The starting design is a helical minibinder of 66 residues, and the prediction finds no settled way for it to sit on its target, a bacterial HNH domain-containing protein.

Target sequence: MAKRKKSLKTKLKIKAITLAKLRAKERDGYICQKCDKEVSGRNCHGSHVIPVSQDGRLACDVLNIKAMCTHCHMFWWHKDPLAAQPWFKSKFPERWKYLQKERINNLKKGAIQISFYEQILEELDT

Starting binder sequence: MVKTLERIEEEHSDKRNFRALRKALLRFNWQRADHFPEFYAKARESKSFDEVLKVLREGIEKVKKQ

Computed backbone of the complex, before any changes:
């Protein structure tokens, strides 16, 4: 079966999200923000607070991402959002306020352009 | 925290490099995730050295009042 070529925009989006997850893990010291265990490799997840499906701009925002171990990410964050979302609000109230404001502001914006992802990649580059 | 922000200001005040100061302020925020998210957005939107310096100084003043 012939391989379909991903658009440049999609390639840059993937790169931006991947880099933002890396920066969030570094910020969190590779410690699960729920259970406080040290995590490494594939056990360390860059877990989004506002889902990618709800806001593609926040998908690349380091403040929208937290380090979580596989257990907390898969079996708590995703399985019990009614408990998990208020937990985040309680633990990170200023990040919560920022994310709610940005999510609403982003609803007013048009389609995400390639230049947005290019800017994110430049901002997150060390 | 105030010391770190003041060091960022000191390191950039002589050369006045917009992109360097902006990146430093953005990096401070995402390395310390929970302290200045509103200033993260302002720094990201800044288009000149003076704009991003104003954001940094507002951040310093907010921390001093806490």
């Amino acid at each position: 079966m012939a391989k379909r070529k991903k658009s440049l925009k999609t390639k840059l989006k993937i790169k931006a999200i991947t880099l933002a997850k890396l920066r969030a893990k570094e910020r969190d010291g590779y410690i699960c923000q729920k259970c406080d265990k040290e995590v490494s490799g594939r056990n360390c997840h860059g877990s989004h607070v506002i889902p990618v499906s709800q806001d593609g701009r926040l998908a690349c925002d380091v403040l929208n991402i937290k380090a979580m171990c596989t257990h907390c990410h898969m079996f708590w964050w995703h399985k019990d959002p009614l408990a998990a979302q208020p937990w985040f609000k309680s633990k990170f109230p200023e990040r919560w306020k920022y994310l709610q404001k940005e999510r609403i502001n982003n609803l007013k914006k048009g389609a995400i352009q390639i230049s947005f992802y290019e800017q994110i990649l430049e901002e997150l580059d060390t | 925290m105030v010391k770190t922000l003041e060091r960022i200001e000191e390191e950039h005040s002589d050369k006045r490099n917009f992109r360097a100061l902006r990146k430093a302020l953005l990096r401070f925020n995402w390395q310390r995730a929970d302290h200045f998210p509103e200033f993260y957005a302002k720094a990201r939107e800044s288009k000149s050295f003076d704009e991003v310096l104003k954001v940094l100084r507002e951040g310093i003043e907010k921390v001093k009042k806490q």

All structures here are computed predictions, and every outcome is calculated from the modelled interface rather than measured.

## Round 1: Y40->E

Y40->E, in the binder's third helix, is expected to hurt. It trades a large aromatic ring for a negative charge, but neither version has a reliable placement, so contacts cannot explain the result. Y40 stays.

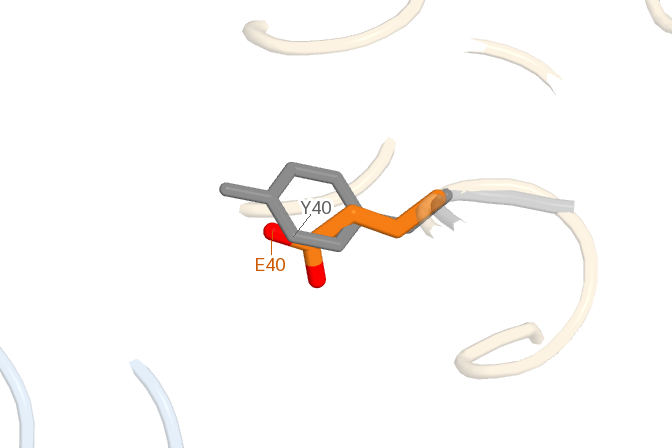
Y40->E with the old binder laid onto the new pose, the old side chain gray and the new one orange; target residues, otherwise blue, are too distant to be drawn. Throughout, dashed lines are the polar contacts of just the one model drawn; a bond that most other predictions lack is treated as absent in the text.

## Round 2: R27->N

In the binder's second helix, R27->N is also expected to hurt. A long, positive side chain becomes a short, neutral amide. The binder's position remains uncertain, leaving the cause open.

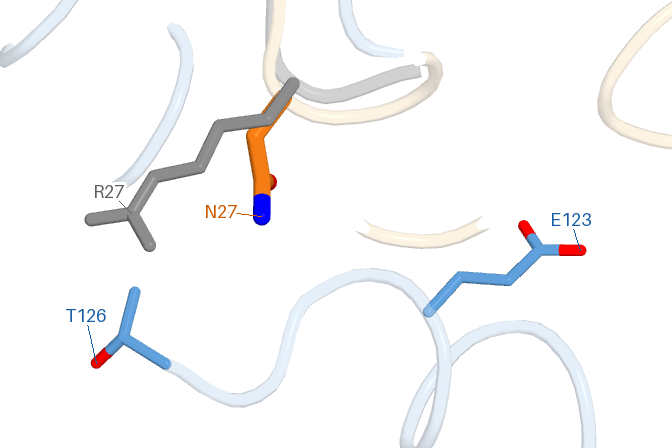
R27->N, shown with target E123 and T126.

## Round 3: L26->R

The substitution L26->R is expected to hurt. It puts a charge in place of a hydrophobic side chain on the second helix, again without a dependable pose from which to read a reason.

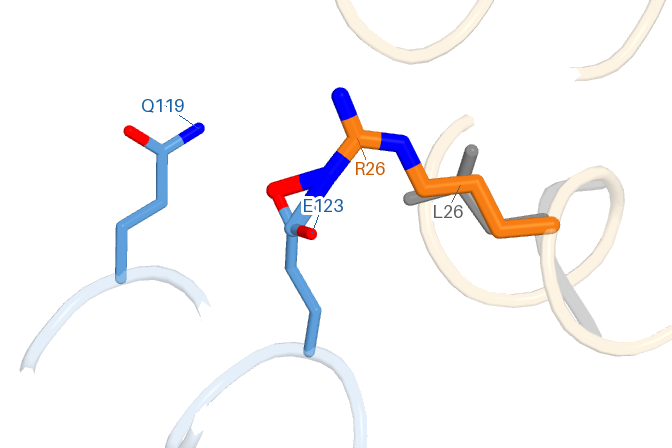
L26->R, shown with target Q119 and E123.

## Round 4: R22->F

R22->F makes the opposite kind of exchange on that helix, from charged to hydrophobic, and is expected to hurt too. There are still no trustworthy contacts to compare, and the starting sequence remains the best design so far.

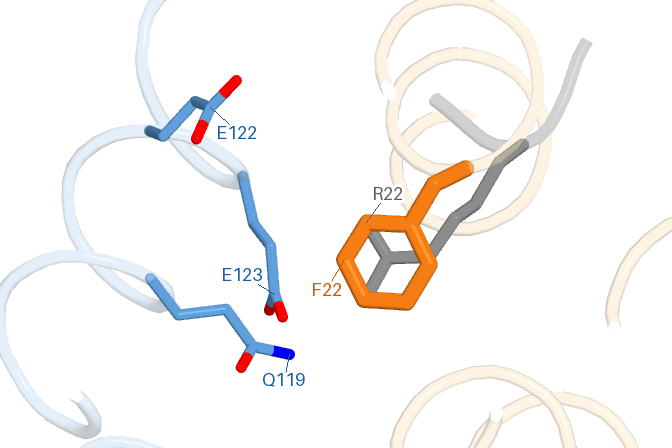
R22->F, shown with target Q119, E122 and E123.

## Round 5: P37->A

P37->A, in the third helix, is expected to help. The binder now takes a well-defined position, with its A37 resting against target Y98. Proline lacks the backbone NH needed for a helical hydrogen bond, whereas alanine favors helices. The substitution may therefore make the helix more regular while offering a small methyl group to the target's ring. A37 is carried forward.

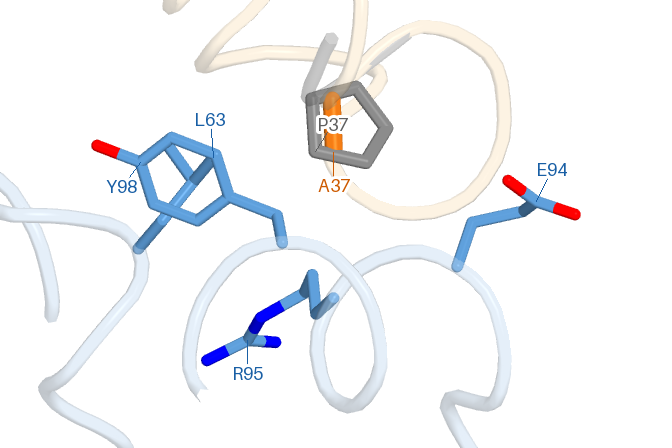
P37->A among target L63, E94, R95 and Y98.

## Round 6: D34->Q

Against this new background, D34->Q is expected to hurt. Binder D34, early in the third helix, lies against target F92 and E94 and hydrogen bonds to the backbone of E94 and R95. With glutamine, the placement becomes uncertain. A short carboxylate suits the exposed NH groups near the start of a target helix, and a longer, neutral amide may fit them less well.

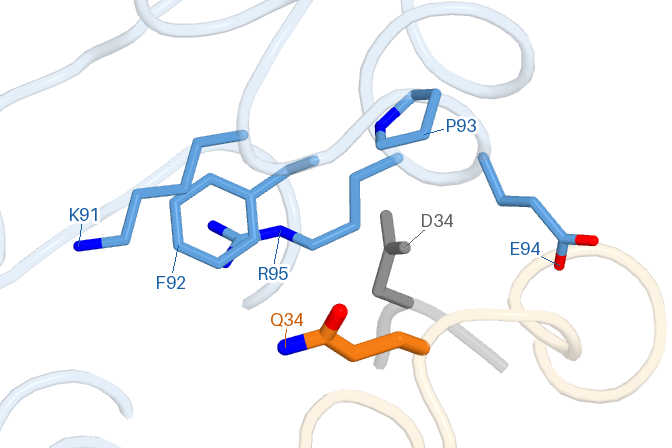
D34->Q beside the target stretch from K91 to R95.

## Round 7: R22->N/W30->E

Together, R22->N/W30->E are expected to hurt badly. On the binder's second helix, R22 forms a salt bridge with target E123, and W30 nestles against target R23, V62 and L124. The variant has no clear pose. It gives up both a charge pair and a broad nonpolar surface, and either loss could be responsible.

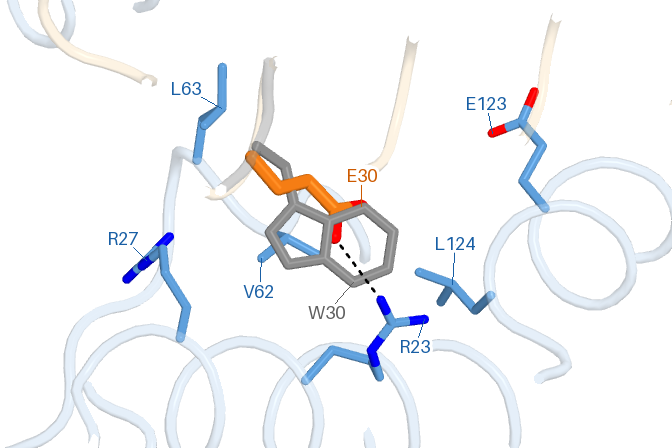
W30->E with target R23, R27, V62, L63, E123 and L124.

## Round 8: A37->G/Y40->F

The pair A37->G/Y40->F is expected to hurt. In the best design so far, both binder residues touch target Y98, and Y40 also meets target L63. Removing a methyl and a hydroxyl leaves the binder without a firm placement. Glycine may loosen the third helix, though its effect cannot be separated from that of phenylalanine.

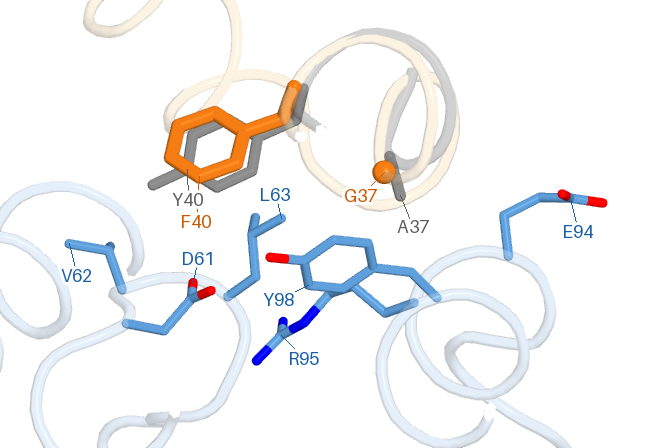
A37->G/Y40->F with target D61, V62, L63, E94, R95 and Y98.

## Round 9: Y40->M

On its own, Y40->M is expected to hurt a great deal. The tyrosine's packing against target L63 and Y98 gives way to an unresolved pose. Methionine is hydrophobic but narrow and flexible, which suggests that this patch needs something more specific to tyrosine, perhaps its flat ring, its hydroxyl or both.

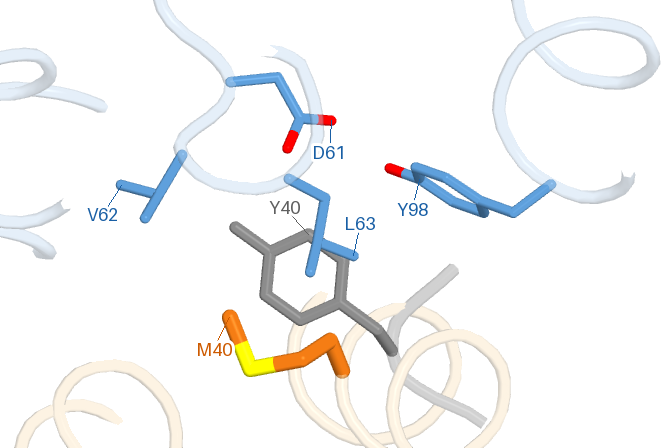
Y40->M near target D61, V62, L63 and Y98.

## Round 10: D34->E/Y40->Q

D34->E/Y40->Q is expected to hurt severely. The contacts of binder D34 around target F92 to R95, and of binder Y40 with target L63 and Y98, have no reliable counterparts in the variant. Glutamate keeps the charge but carries it farther out, while glutamine removes the ring. Round 9 suggests that losing tyrosine could be enough, so the cost of glutamate is unknown.

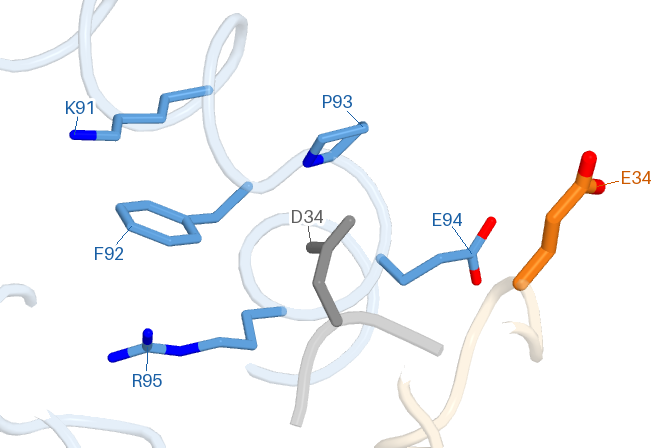
D34->E, with the variant laid onto the earlier design's pose, beside target K91 to R95.

## Round 11: K23->D

Reversing a charge on the second helix with K23->D is expected to hurt greatly. Binder K23 donates a hydrogen bond to the backbone of target D125, and with aspartate the binder no longer settles. Aspartate cannot ordinarily donate that bond, and it is probably repelled by the target's acidic E122, E123 and D125.

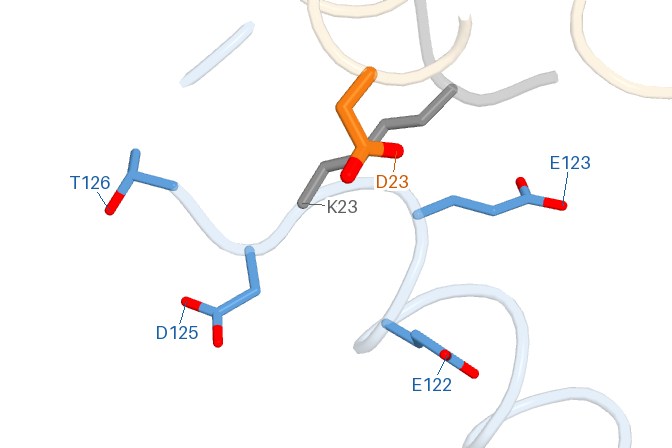
K23->D with target E122, E123, D125 and T126.

## Round 12: R27->K

R27->K is expected to make little difference. Binder R27 sits close to the like charge of target R23, whereas lysine only grazes target T126. Elsewhere, binder K23 gains a salt bridge and a backbone hydrogen bond with target E122, while binder R22 loses its packing against target E123. These shifts may cancel, and the binder keeps R27.

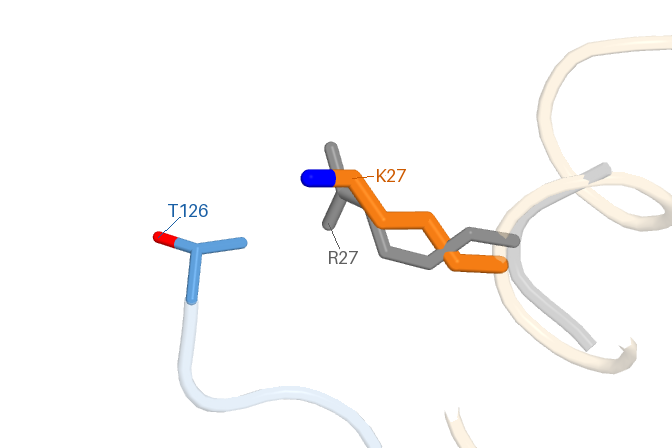
R27->K beside target T126.

## Round 13: A37->K

A37->K is expected to hurt substantially. Alanine fits against target Y98, but the lysine variant cannot be placed with confidence. A long, charged side chain may be too much for a spot where the helices approach closely, particularly with target R95 nearby.

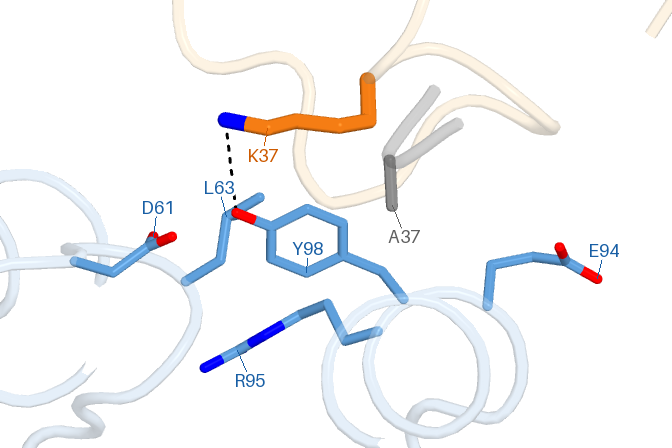
A37->K among target D61, L63, E94, R95 and Y98.

## Round 14: R22->Q/D34->G

The combination R22->Q/D34->G is expected to hurt badly. Neutral glutamine cannot replace the salt bridge from binder R22 to target E123, and glycine has no side chain to reach the backbone of target E94 and R95. The pose becomes uncertain, and the share due to each substitution is unknown.

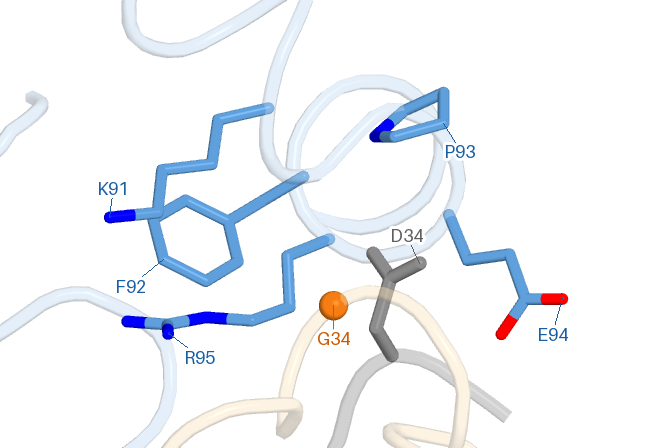
D34->G beside target K91, F92, P93, E94 and R95.

## Round 15: Q31->M/A33->P

Q31->M/A33->P, where the binder's second helix gives way to its third, is expected to help. Binder Q31 only brushes target R27, but M31 packs against it. Binder P33 keeps alanine's contacts with target L63 and R95 and also reaches target R27. Binder K23 gains a hydrogen bond to the backbone of target E122.

Arginine has a hydrocarbon stem that nonpolar side chains can lean on, which may suit both new residues. Proline is also much better tolerated at the start of a helix than farther in, a plausible difference from position 37. Neither substitution is tested alone, and both are carried forward.

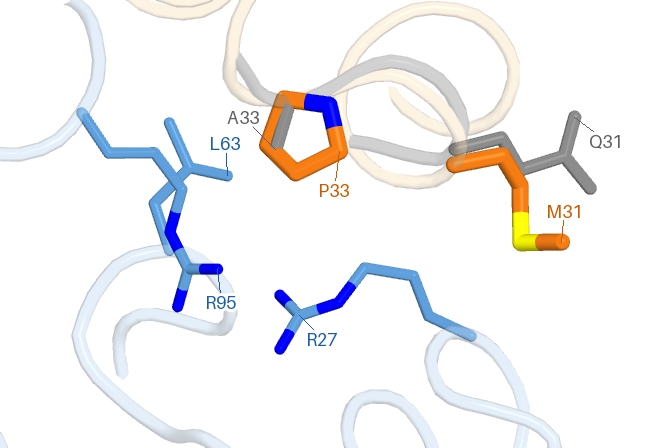
Q31->M/A33->P with target R27, L63 and R95.

## Round 16: A41->S/R44->H

Farther along the third helix, A41->S/R44->H is expected to hurt severely. Binder A41 touches target Y98, while binder R44 hydrogen bonds to that tyrosine and forms salt bridges with target D61 and E102. The variant lacks a defined pose. Histidine, shorter and mostly neutral, is unlikely to sustain this network, though the more polar serine may contribute as well.

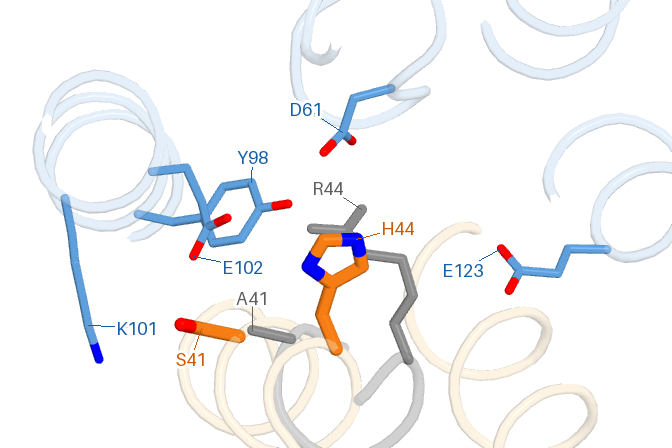
A41->S/R44->H with target D61, Y98, K101, E102 and E123.

## Round 17: K23->R/A37->M

K23->R/A37->M is expected to hurt a great deal. Beforehand, binder K23 bonds to the backbone of target E122 and D125, and binder A37 meets target Y98; afterward, no placement is reliable. Arginine preserves the positive charge, so crowding by methionine seems the likelier cause, echoing lysine at position 37. The paired change cannot establish that.

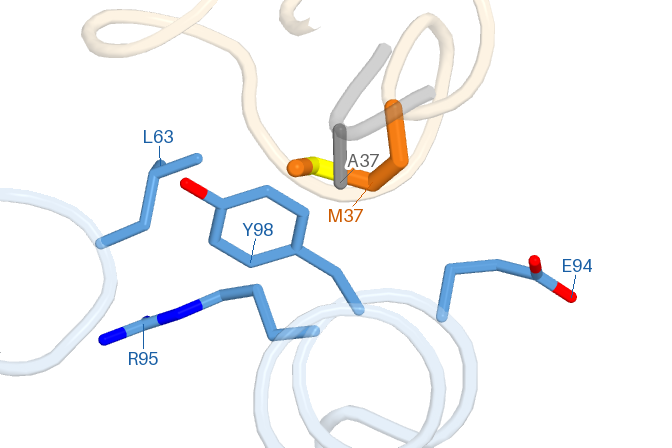
A37->M among target L63, E94, R95 and Y98.

## Round 18: W30->Y

Exchanging aromatic rings on the second helix with W30->Y is expected to help greatly. Tyrosine keeps tryptophan's packing against target R23, V62 and L124 but drops the contact with target E123. Binder D34 also loses its packing against target E94 and its hydrogen bond to the backbone of target R95.

These losses do not explain the gain. One possibility is that the smaller ring, with its polar tip, fits this partly charged, partly hydrophobic patch more comfortably. Y30 joins the best design so far.

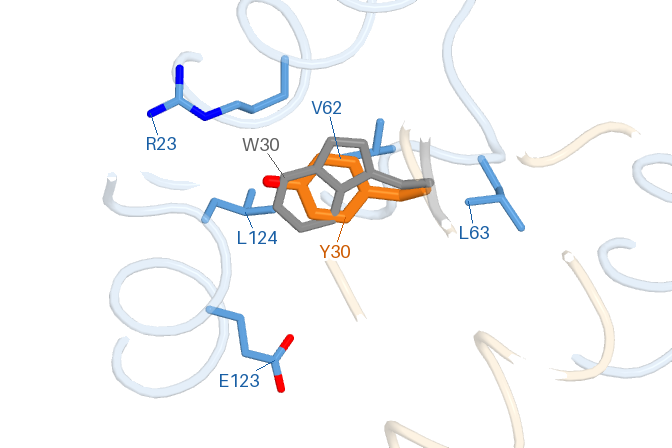
W30->Y with target R23, V62, L63, E123 and L124.

## Round 19: K23->R/A41->G

K23->R/A41->G is expected to help. At binder position 23, hydrogen bonds to the backbone of target E122 and D125 give way to a salt bridge with E122, while packing against target E123 persists. Binder G41 only skims target Y98, which alanine rested against, and binder E45 comes near the like charge of target E102.

The new salt bridge may outweigh those apparent costs, or glycine may let the helix sit differently. The credit belongs to the pair, and both are kept. Since arginine is tolerated here, methionine looks more likely to be the problem in round 17.

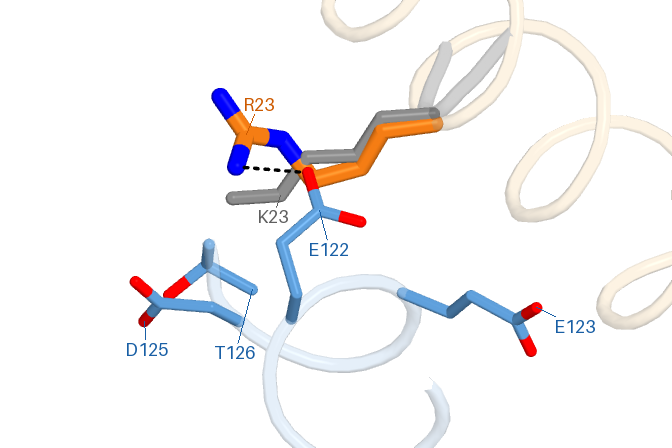
K23->R with target E122, E123, D125 and T126.

## The resulting design

The best design overall carries K23->R/W30->Y/Q31->M/A33->P/P37->A/A41->G. Together these substitutions are expected to help greatly relative to the start, and the interface is predicted with confidence.

Final binder sequence: MVKTLERIEEEHSDKRNFRALRRALLRFNYMRPDHFAEFYGKARESKSFDEVLKVLREGIEKVKKQ

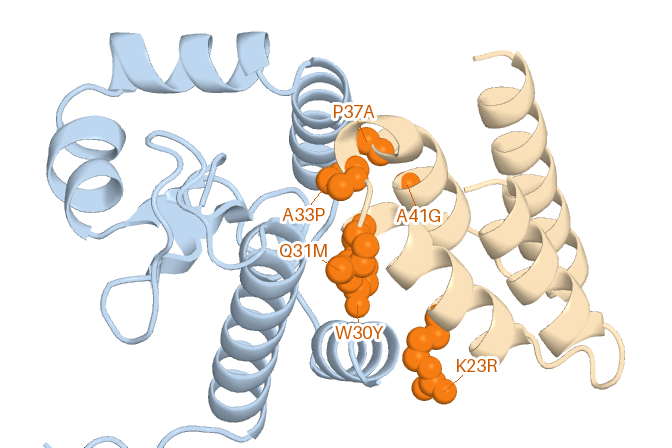
The whole final complex, with the target pale blue, the binder pale orange and side chains that differ from the start as orange spheres.

## What this target wants

The predictions favor a binder whose second and third helices present a closely fitted, largely nonpolar center. Tyrosine is preferred to tryptophan at binder position 30, against target R23, V62 and L124. Tyrosine is also favored at position 40, against target L63 and Y98, and every variant replacing it fares worse. Position 37 suits a small, helix-forming alanine, tucked against target E94, R95 and Y98. Binder M31 and P33, favored as a pair, extend the packing to target R27. Aspartate is the best-supported choice at position 34, although in the final model it only packs against target F92.

Around this center, the predictions favor long, positive side chains facing the target's acids. In the final model, binder R22 pairs with target E123, binder R23 with target E122, and binder R44 with target D61 and E123. Binder L26 also rests against target E123, while position 27 accepts arginine or lysine about equally.

The clearest things to avoid in the binder are a negative charge at position 23, proline or a long side chain at 37, and the loss of tyrosine at 40. Removing the positive charge at 22 or 44 also looks unfavorable in the predictions, though the evidence at 44 comes only from a paired substitution.